Q: The target is a single-stranded DNA-binding protein from Bacteroidota, possibly one domain of it: MSTSVKNRVQLEGNVGKNPEVKVFENNNKVANFTVATSEYKKNKAGEFITETTWHNISAWGKQAEIAEKTLVKGSRVSIDGKITNRTYTDKEGNKRYFTEIVANEVTLIAKKKKLRRNINFSHGSASSPRAPTPRHGEIY

The starting binder is a nanobody, numbered sequentially along its chain: QLQLVESGGGLVQAGGSLRLSCTASGSADNMGWFRQGPGKEREFVAYIDVRFDSTYYADSVKGRFTISRDNAKNTLYLQMNSLKSEDTAVYYCAAIPPGSNVFSVWGKGTRVTVSS

The predicted pose of the binder on its target:
């Protein structure tokens, strides 16, 4: 009995582009999209900055269907998956590298705070999807 | 030339609440609140990524402070609940102009004093 090597990533961020979906034979699906994660820090000059990291996400089967049906550019999403490093040789013979996260679970996140623009109930709705995820509204 | 004007500071008892406002004269990719307590360096409190309406908080204020934005009024808010004496500071609104990643635009600040 061997012990598995752990390869787990958890990300929470915003979808950078609408998922691109491909359907293969026997109806297997893949969805490809990006997720932006942001952090603040202080640079060497003492300035406060933000850094945004873009992650390539690949979701398959049921997770591809969830991504296709629930995510658009700007959606807040939680990804649980694994890191995959890929190489290929381009048409010029050069070795190319890219990193992607293969999602085991894709979850649309809804914001917990009230609709801030619609305190008057007769005003038009500025709705976002509302998933009951305590992380967004109760911790921040 | 983006300008930021804070308001809403004042004296409040520990355990109380206060809401700060910051009105912006133009567009920004990120807006946030920073603070500087007596004898301390300026520190991060919270920011919002205006592009995604995503919020981020310093650990010391999570669960007590809420950042929000009214896009129609171009106004950033900081709701401060369960205030502690250690929250006493000058609070600054700050912004990252489009095309930058630096909080380079700052308001003059609004003073918050939390008395026990």
């Amino acid at each position: 009995m061997s012990t598995s090597v752990k390869n787990r990533v958890q990300l929470e961020g915003n979808v950078g582009k609408n998922p691109e979906v491909k359907v293969f034979e026997n109806n297997n699906k893949v969805a490809n999209f990006t997720v932006a994660t942001s952090e603040y820090k202080k640079n060497k000059a003492g300035e406060f900055i933000t850094e945004t990291t873009w992650h390539n996400i690949s979701a398959w089967g049921k997770q591809a269907e969830i991504a296709e049906k629930t995510l658009v550019k700007g959606s807040r999403v939680s990804i649980d998956g694994k890191i995959t490093n890929r190489t290929y040789t381009d048409k010029e013979g050069n070795k190319r590298y890219f990193t992607e996260i293969v999602a085991n679970e894709v979850t649309l996140i809804a914001k917990k705070k009230k609709l801030r623009r619609n305190i008057n109930f007769s005003h038009g709705s500025a709705s976002s999807p509302r998933a009951p995820t305590p992380r967004h509204g109760e911790i921040y | 030339q983006l300008q930021l004007v804070e308001s809403g500071g004042g004296l409040v008892q520990a355990g109380g609440s206060l809401r700060l406002s910051c009105t912006a004269s133009g567009s920004a990719d990120n807006m946030g609140w920073f603070r500087q307590g007596p004898g301390k360096e300026r520190e991060f409190v919270a920011y919002i990524d205006v592009r995604f309406d995503s919020t981020y908080y310093a650990d010391s204020v999570k669960g007590r402070f809420t950042i929000s934005r009214d896009n129609a009024k171009n106004t950033l808010y900081l709701q401060m609940n369960s205030l502690k004496s250690e929250d006493t500071a000058v609070y600054y609104c700050a912004a990252i102009p489009p095309g930058s990643n630096v909080f380079s635009v700052w308001g003059k600040g609004t003073r918050v004093t939390v008395s026990s």

Where does it sit?

A: Mainly on the target's strands. Binder N101 and F103 make backbone hydrogen bonds with target T50 and F48, while binder F34, R42 and W106 gather around that same F48. Binder F44 and Y47 cover target Y40, and binder E41 forms a salt bridge with target K42. All structures and outcomes here are predictions, unsupported by experiment.

Q: What does F52E do to the binder?

A: Predicted affinity falls sharply. Binder F52, in CDR2, rests against target N14 and G74. With glutamate the nanobody cannot be placed reliably, suggesting that a charge is a poor replacement for the ring.

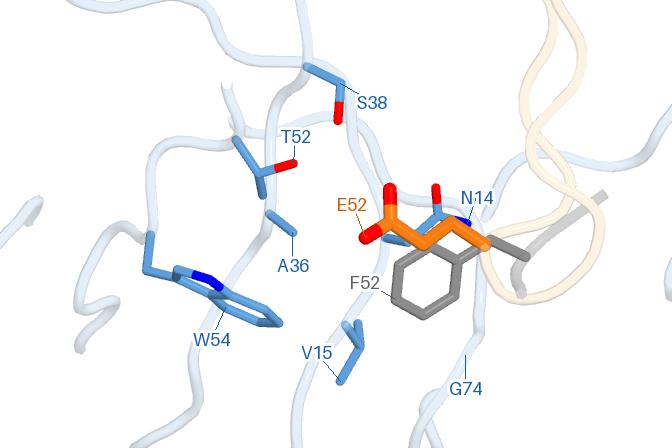
F52E overlaid on the earlier pose, with the old side chain gray, the new one orange, and target residues including N14, W54 and G74 blue. In every panel, a dashed line is a polar contact in that particular model; the text goes by what most predictions agree on, which may be fewer bonds.

Q: And F52T?

A: It comes out far behind in the prediction, again without a dependable pose. Threonine is neutral, but probably too short to cover target N14 and G74.

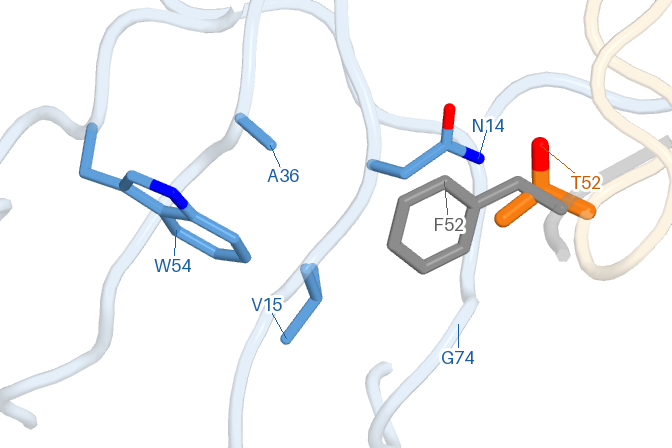
F52T overlaid on the earlier pose, near target N14, W54 and G74.

Q: What about F103L, in CDR3?

A: This is predicted to be severely damaging. Binder F103 lies against target F48 and T50, and leucine leaves the binding mode uncertain. It could make the same backbone hydrogen bond, so the missing ring is the likelier cause.

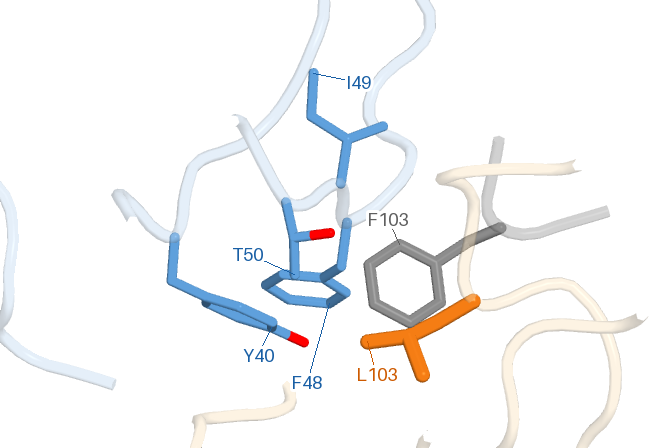
F103L beside target Y40, F48, I49 and T50.

Q: How does F52H fare?

A: Predicted binding is much weaker, and no convincing arrangement emerges. Histidine keeps a ring but may be too small or polar to replace phenylalanine against target N14 and G74.

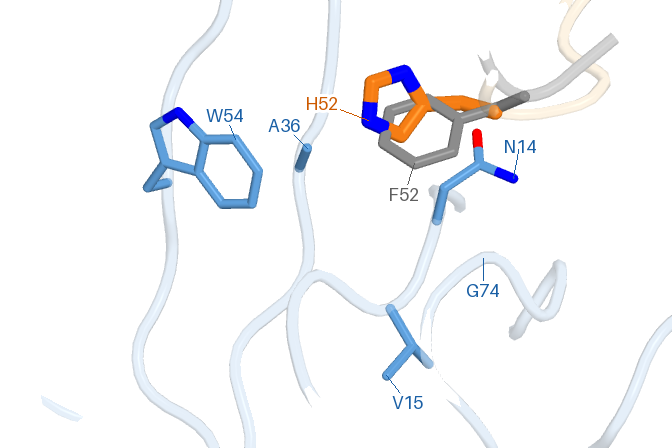
F52H overlaid on the earlier pose, near target N14, A36 and G74.

Q: What happens with Y47P?

A: Predicted affinity rises, so this becomes the template, the design on which further substitutions are made. The framework tyrosine touches target Y40 and T50, whereas proline keeps only Y40. As the nanobody shifts, binder F44 gains target K41 and F48, binder Y56 moves from target S38 to Y40, and binder F103 leaves target T50. Removing bulk may let the neighbouring aromatics settle better.

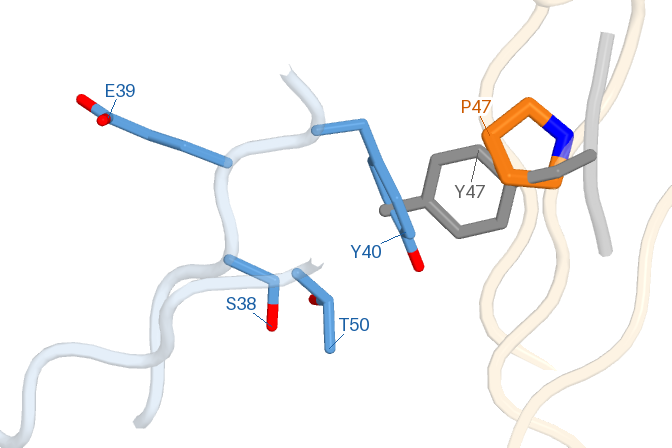
Y47P beside target S38, Y40 and T50.

Q: On that template, what does V102F do?

A: It is predicted to be tolerated, without benefit, so valine stays. Both side chains contact target E47 and I49. The pose adjusts, adding hydrogen bonds to target Y40 and T52 but separating binder F103 from target I49.

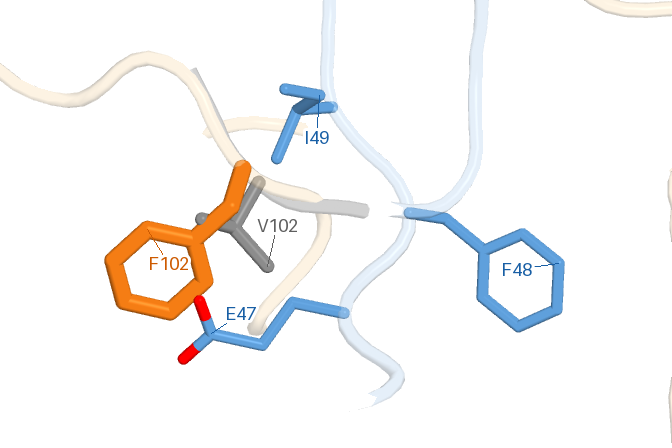
V102F beside target E47, F48 and I49.

Q: And V102A?

A: The prediction is about level, and the template stands. Alanine only grazes target F48 and I49, and binder F103 again loses I49. Side-chain size seems to matter little at binder position 102.

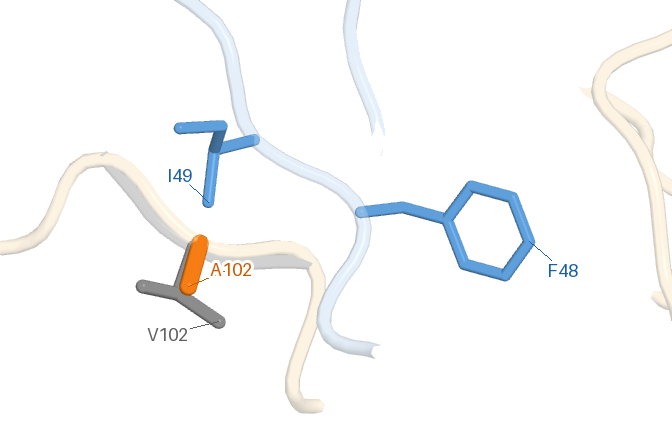
V102A near target F48 and I49, with the old binder overlaid on the new pose.

Q: What comes of N101I?

A: Predicted affinity is essentially unchanged, so asparagine remains. Isoleucine gives up a side-chain hydrogen bond and packing with target T50 but preserves the bond between the backbones, which is plausibly the part that counts.

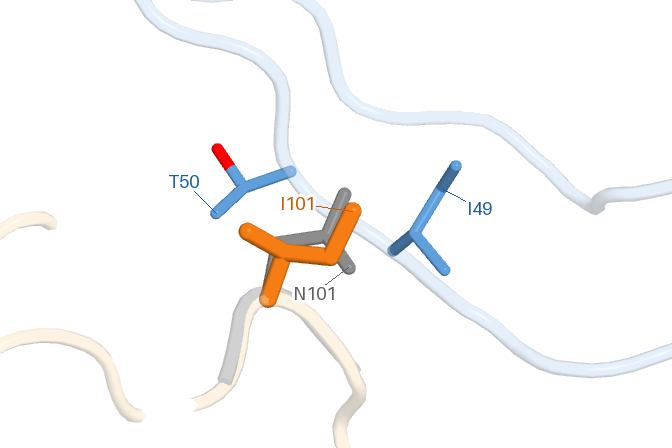
N101I near target I49 and T50, with the old binder overlaid on the new pose.

Q: How does F103L fare with Y47P present?

A: It again comes out far behind in the prediction. The binder's ring now meets target Y40, F48 and I49, and leucine yields no reliable placement. This aromatic patch appears to need a broad, flat partner.

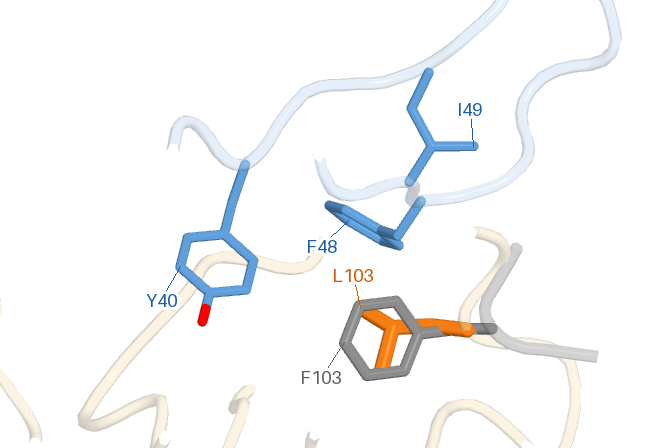
F103L beside target Y40, F48 and I49.

Q: What does the step to S54H bring?

A: It is predicted to be advantageous and joins Y47P in the template. Binder S54 hydrogen-bonds to target N14 and R76. Histidine drops the N14 bond but both bonds to and lies against R76, perhaps because its ring suits arginine's flat end. In the shifted pose, binder R51 also gains a hydrogen bond to target T52.

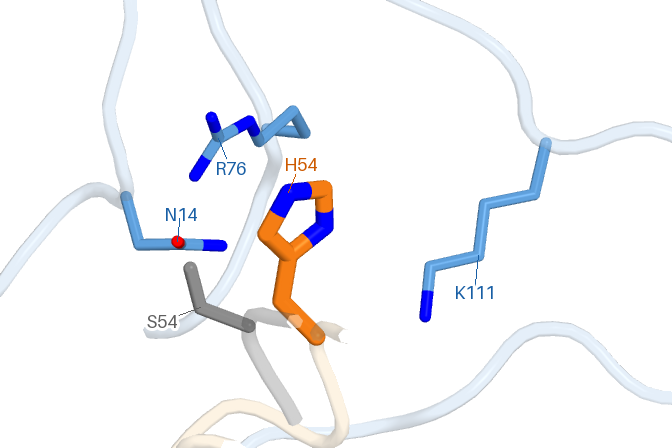
S54H beside target N14, R76 and K111.

Q: What about D29E?

A: Predicted binding is much the same, and the substitution is not kept. Neither acid makes a lasting contact with the target, which fits the lack of effect.

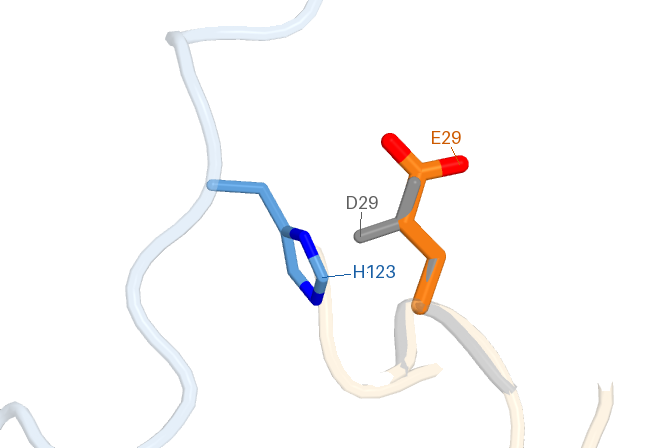
D29E near target H123, with the old binder overlaid on the new pose.

Q: And D49L?

A: Predicted affinity falls. Binder D49 only brushes target S38 and Y40, while leucine sits against S38. Binder Y56 gains a hydrogen bond to target R76, but binder R51 trades its bond to target T52 for contact with target W54. The aspartate may help orient that arginine.

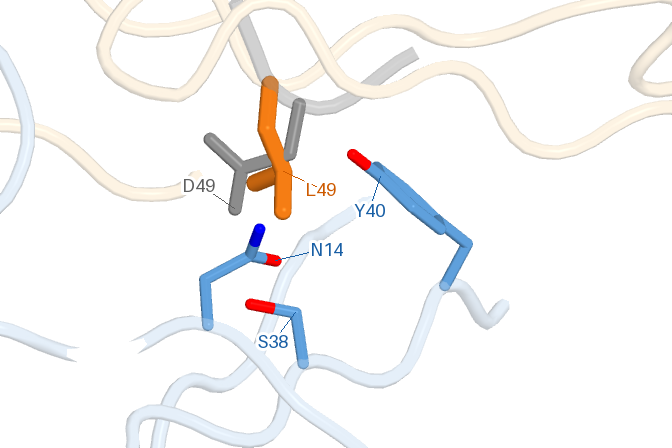
D49L beside target N14, S38 and Y40.

Q: What does F52S do on this template?

A: It is predicted to be damaging. Binder F52 now spans target N14, A36, W54 and G74. Serine scarcely reaches N14 and the nanobody adopts a different pose, probably because that patch goes uncovered.

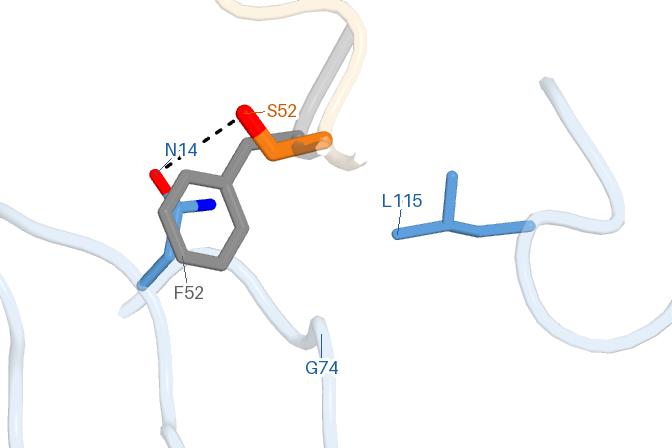
F52S near target N14, G74 and L115, with the old binder overlaid on the new pose.

Q: And F52D?

A: Predicted binding is weaker. Aspartate holds none of the ring's contacts, and the nanobody sits differently. A short, charged group seems ill suited to the nonpolar surface of target A36 and W54.

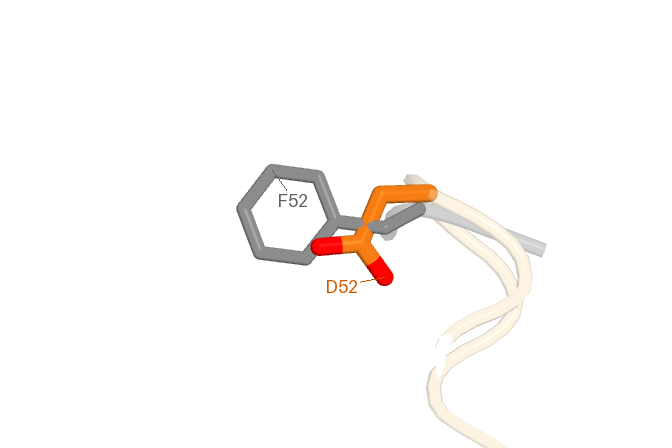
F52D with the old binder overlaid on the new pose and no target residue close enough to draw.

Q: Next door, what is the effect of D53I?

A: Predicted affinity drops steeply. Binder D53 has no persistent target partner, whereas isoleucine touches target G74 and makes a backbone hydrogen bond with it. However, binder N30 and R51 lose their hydrogen bonds to target Y40 and T52. The shift may cost more than the new contact earns, though the contacts do not fully explain so large a drop.

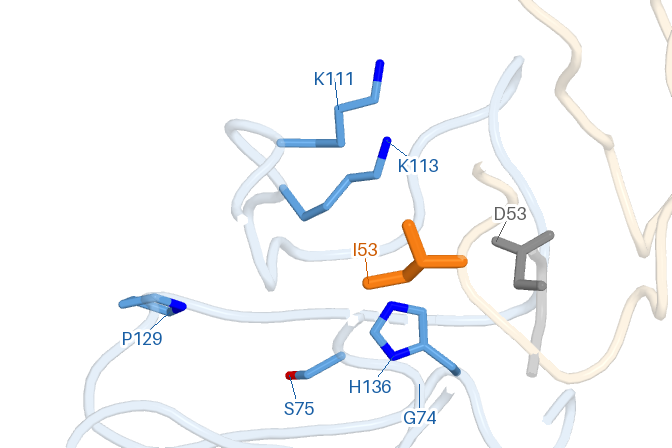
D53I beside target G74, S75 and K111.

Q: How does F52T fare with Y47P/S54H in place?

A: It comes out behind in the prediction. Threonine merely skims target N14 and K111 in place of the ring's wider coverage, and binder R51 loses its bond to target T52.

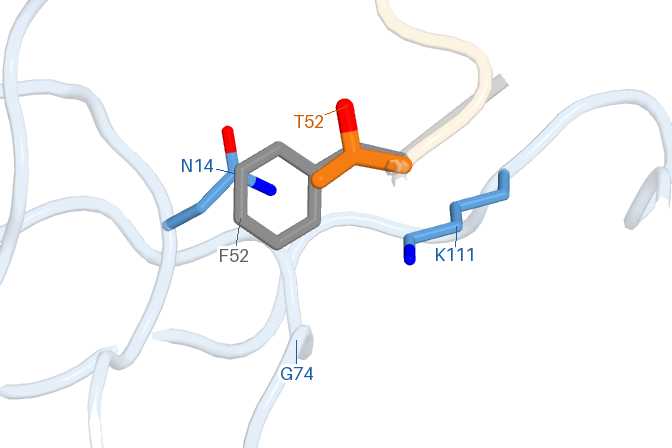
F52T near target N14, G74 and K111, with the old binder overlaid on the new pose.

Q: And F52V?

A: Predicted binding is weaker than the template's. Valine keeps contact with target N14 but misses A36, W54 and G74, so being hydrophobic is apparently not enough without the reach.

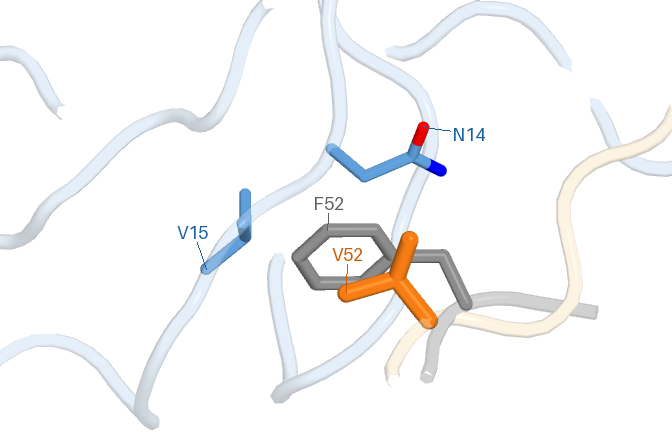
F52V near target N14 and V15, with the old binder overlaid on the new pose.

Q: Which design is best overall?

A: Y47P/S54H, which is far ahead of the start in the prediction, with an interface modelled at moderate confidence: QLQLVESGGGLVQAGGSLRLSCTASGSADNMGWFRQGPGKEREFVAPIDVRFDHTYYADSVKGRFTISRDNAKNTLYLQMNSLKSEDTAVYYCAAIPPGSNVFSVWGKGTRVTVSS

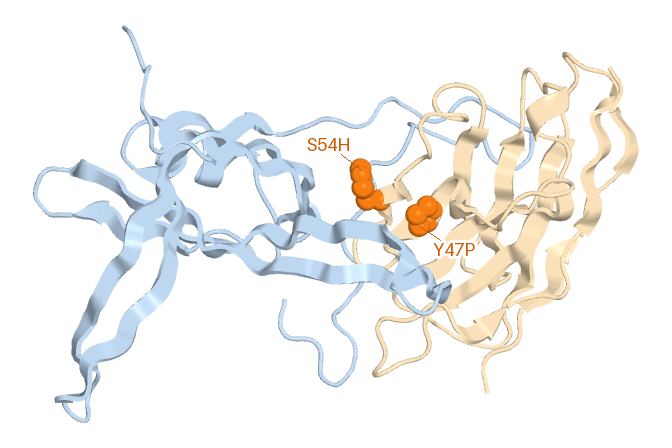
The final complex, with the target pale blue, the binder pale orange and the Y47P/S54H side chains as orange spheres.

Q: What does this target want from a binder?

A: The predictions favor phenylalanine at two binder positions: 52, over target N14, A36, W54 and G74, and 103, against target Y40 and F48. Backbone pairing from binder 101 and 103 persists in the best design, as do the contacts of binder F34, E41, F44 and W106, although those four are untested. Proline is preferred to tyrosine at binder 47, and histidine to serine at binder 54, facing target R76. Binder 101 and 102 accept the other side chains tried, without gain.

The predictions argue against smaller, polar or charged residues at binder 52, leucine at 103, and hydrophobic replacements for binder D49 or D53, where a new local contact comes with lost hydrogen bonds elsewhere.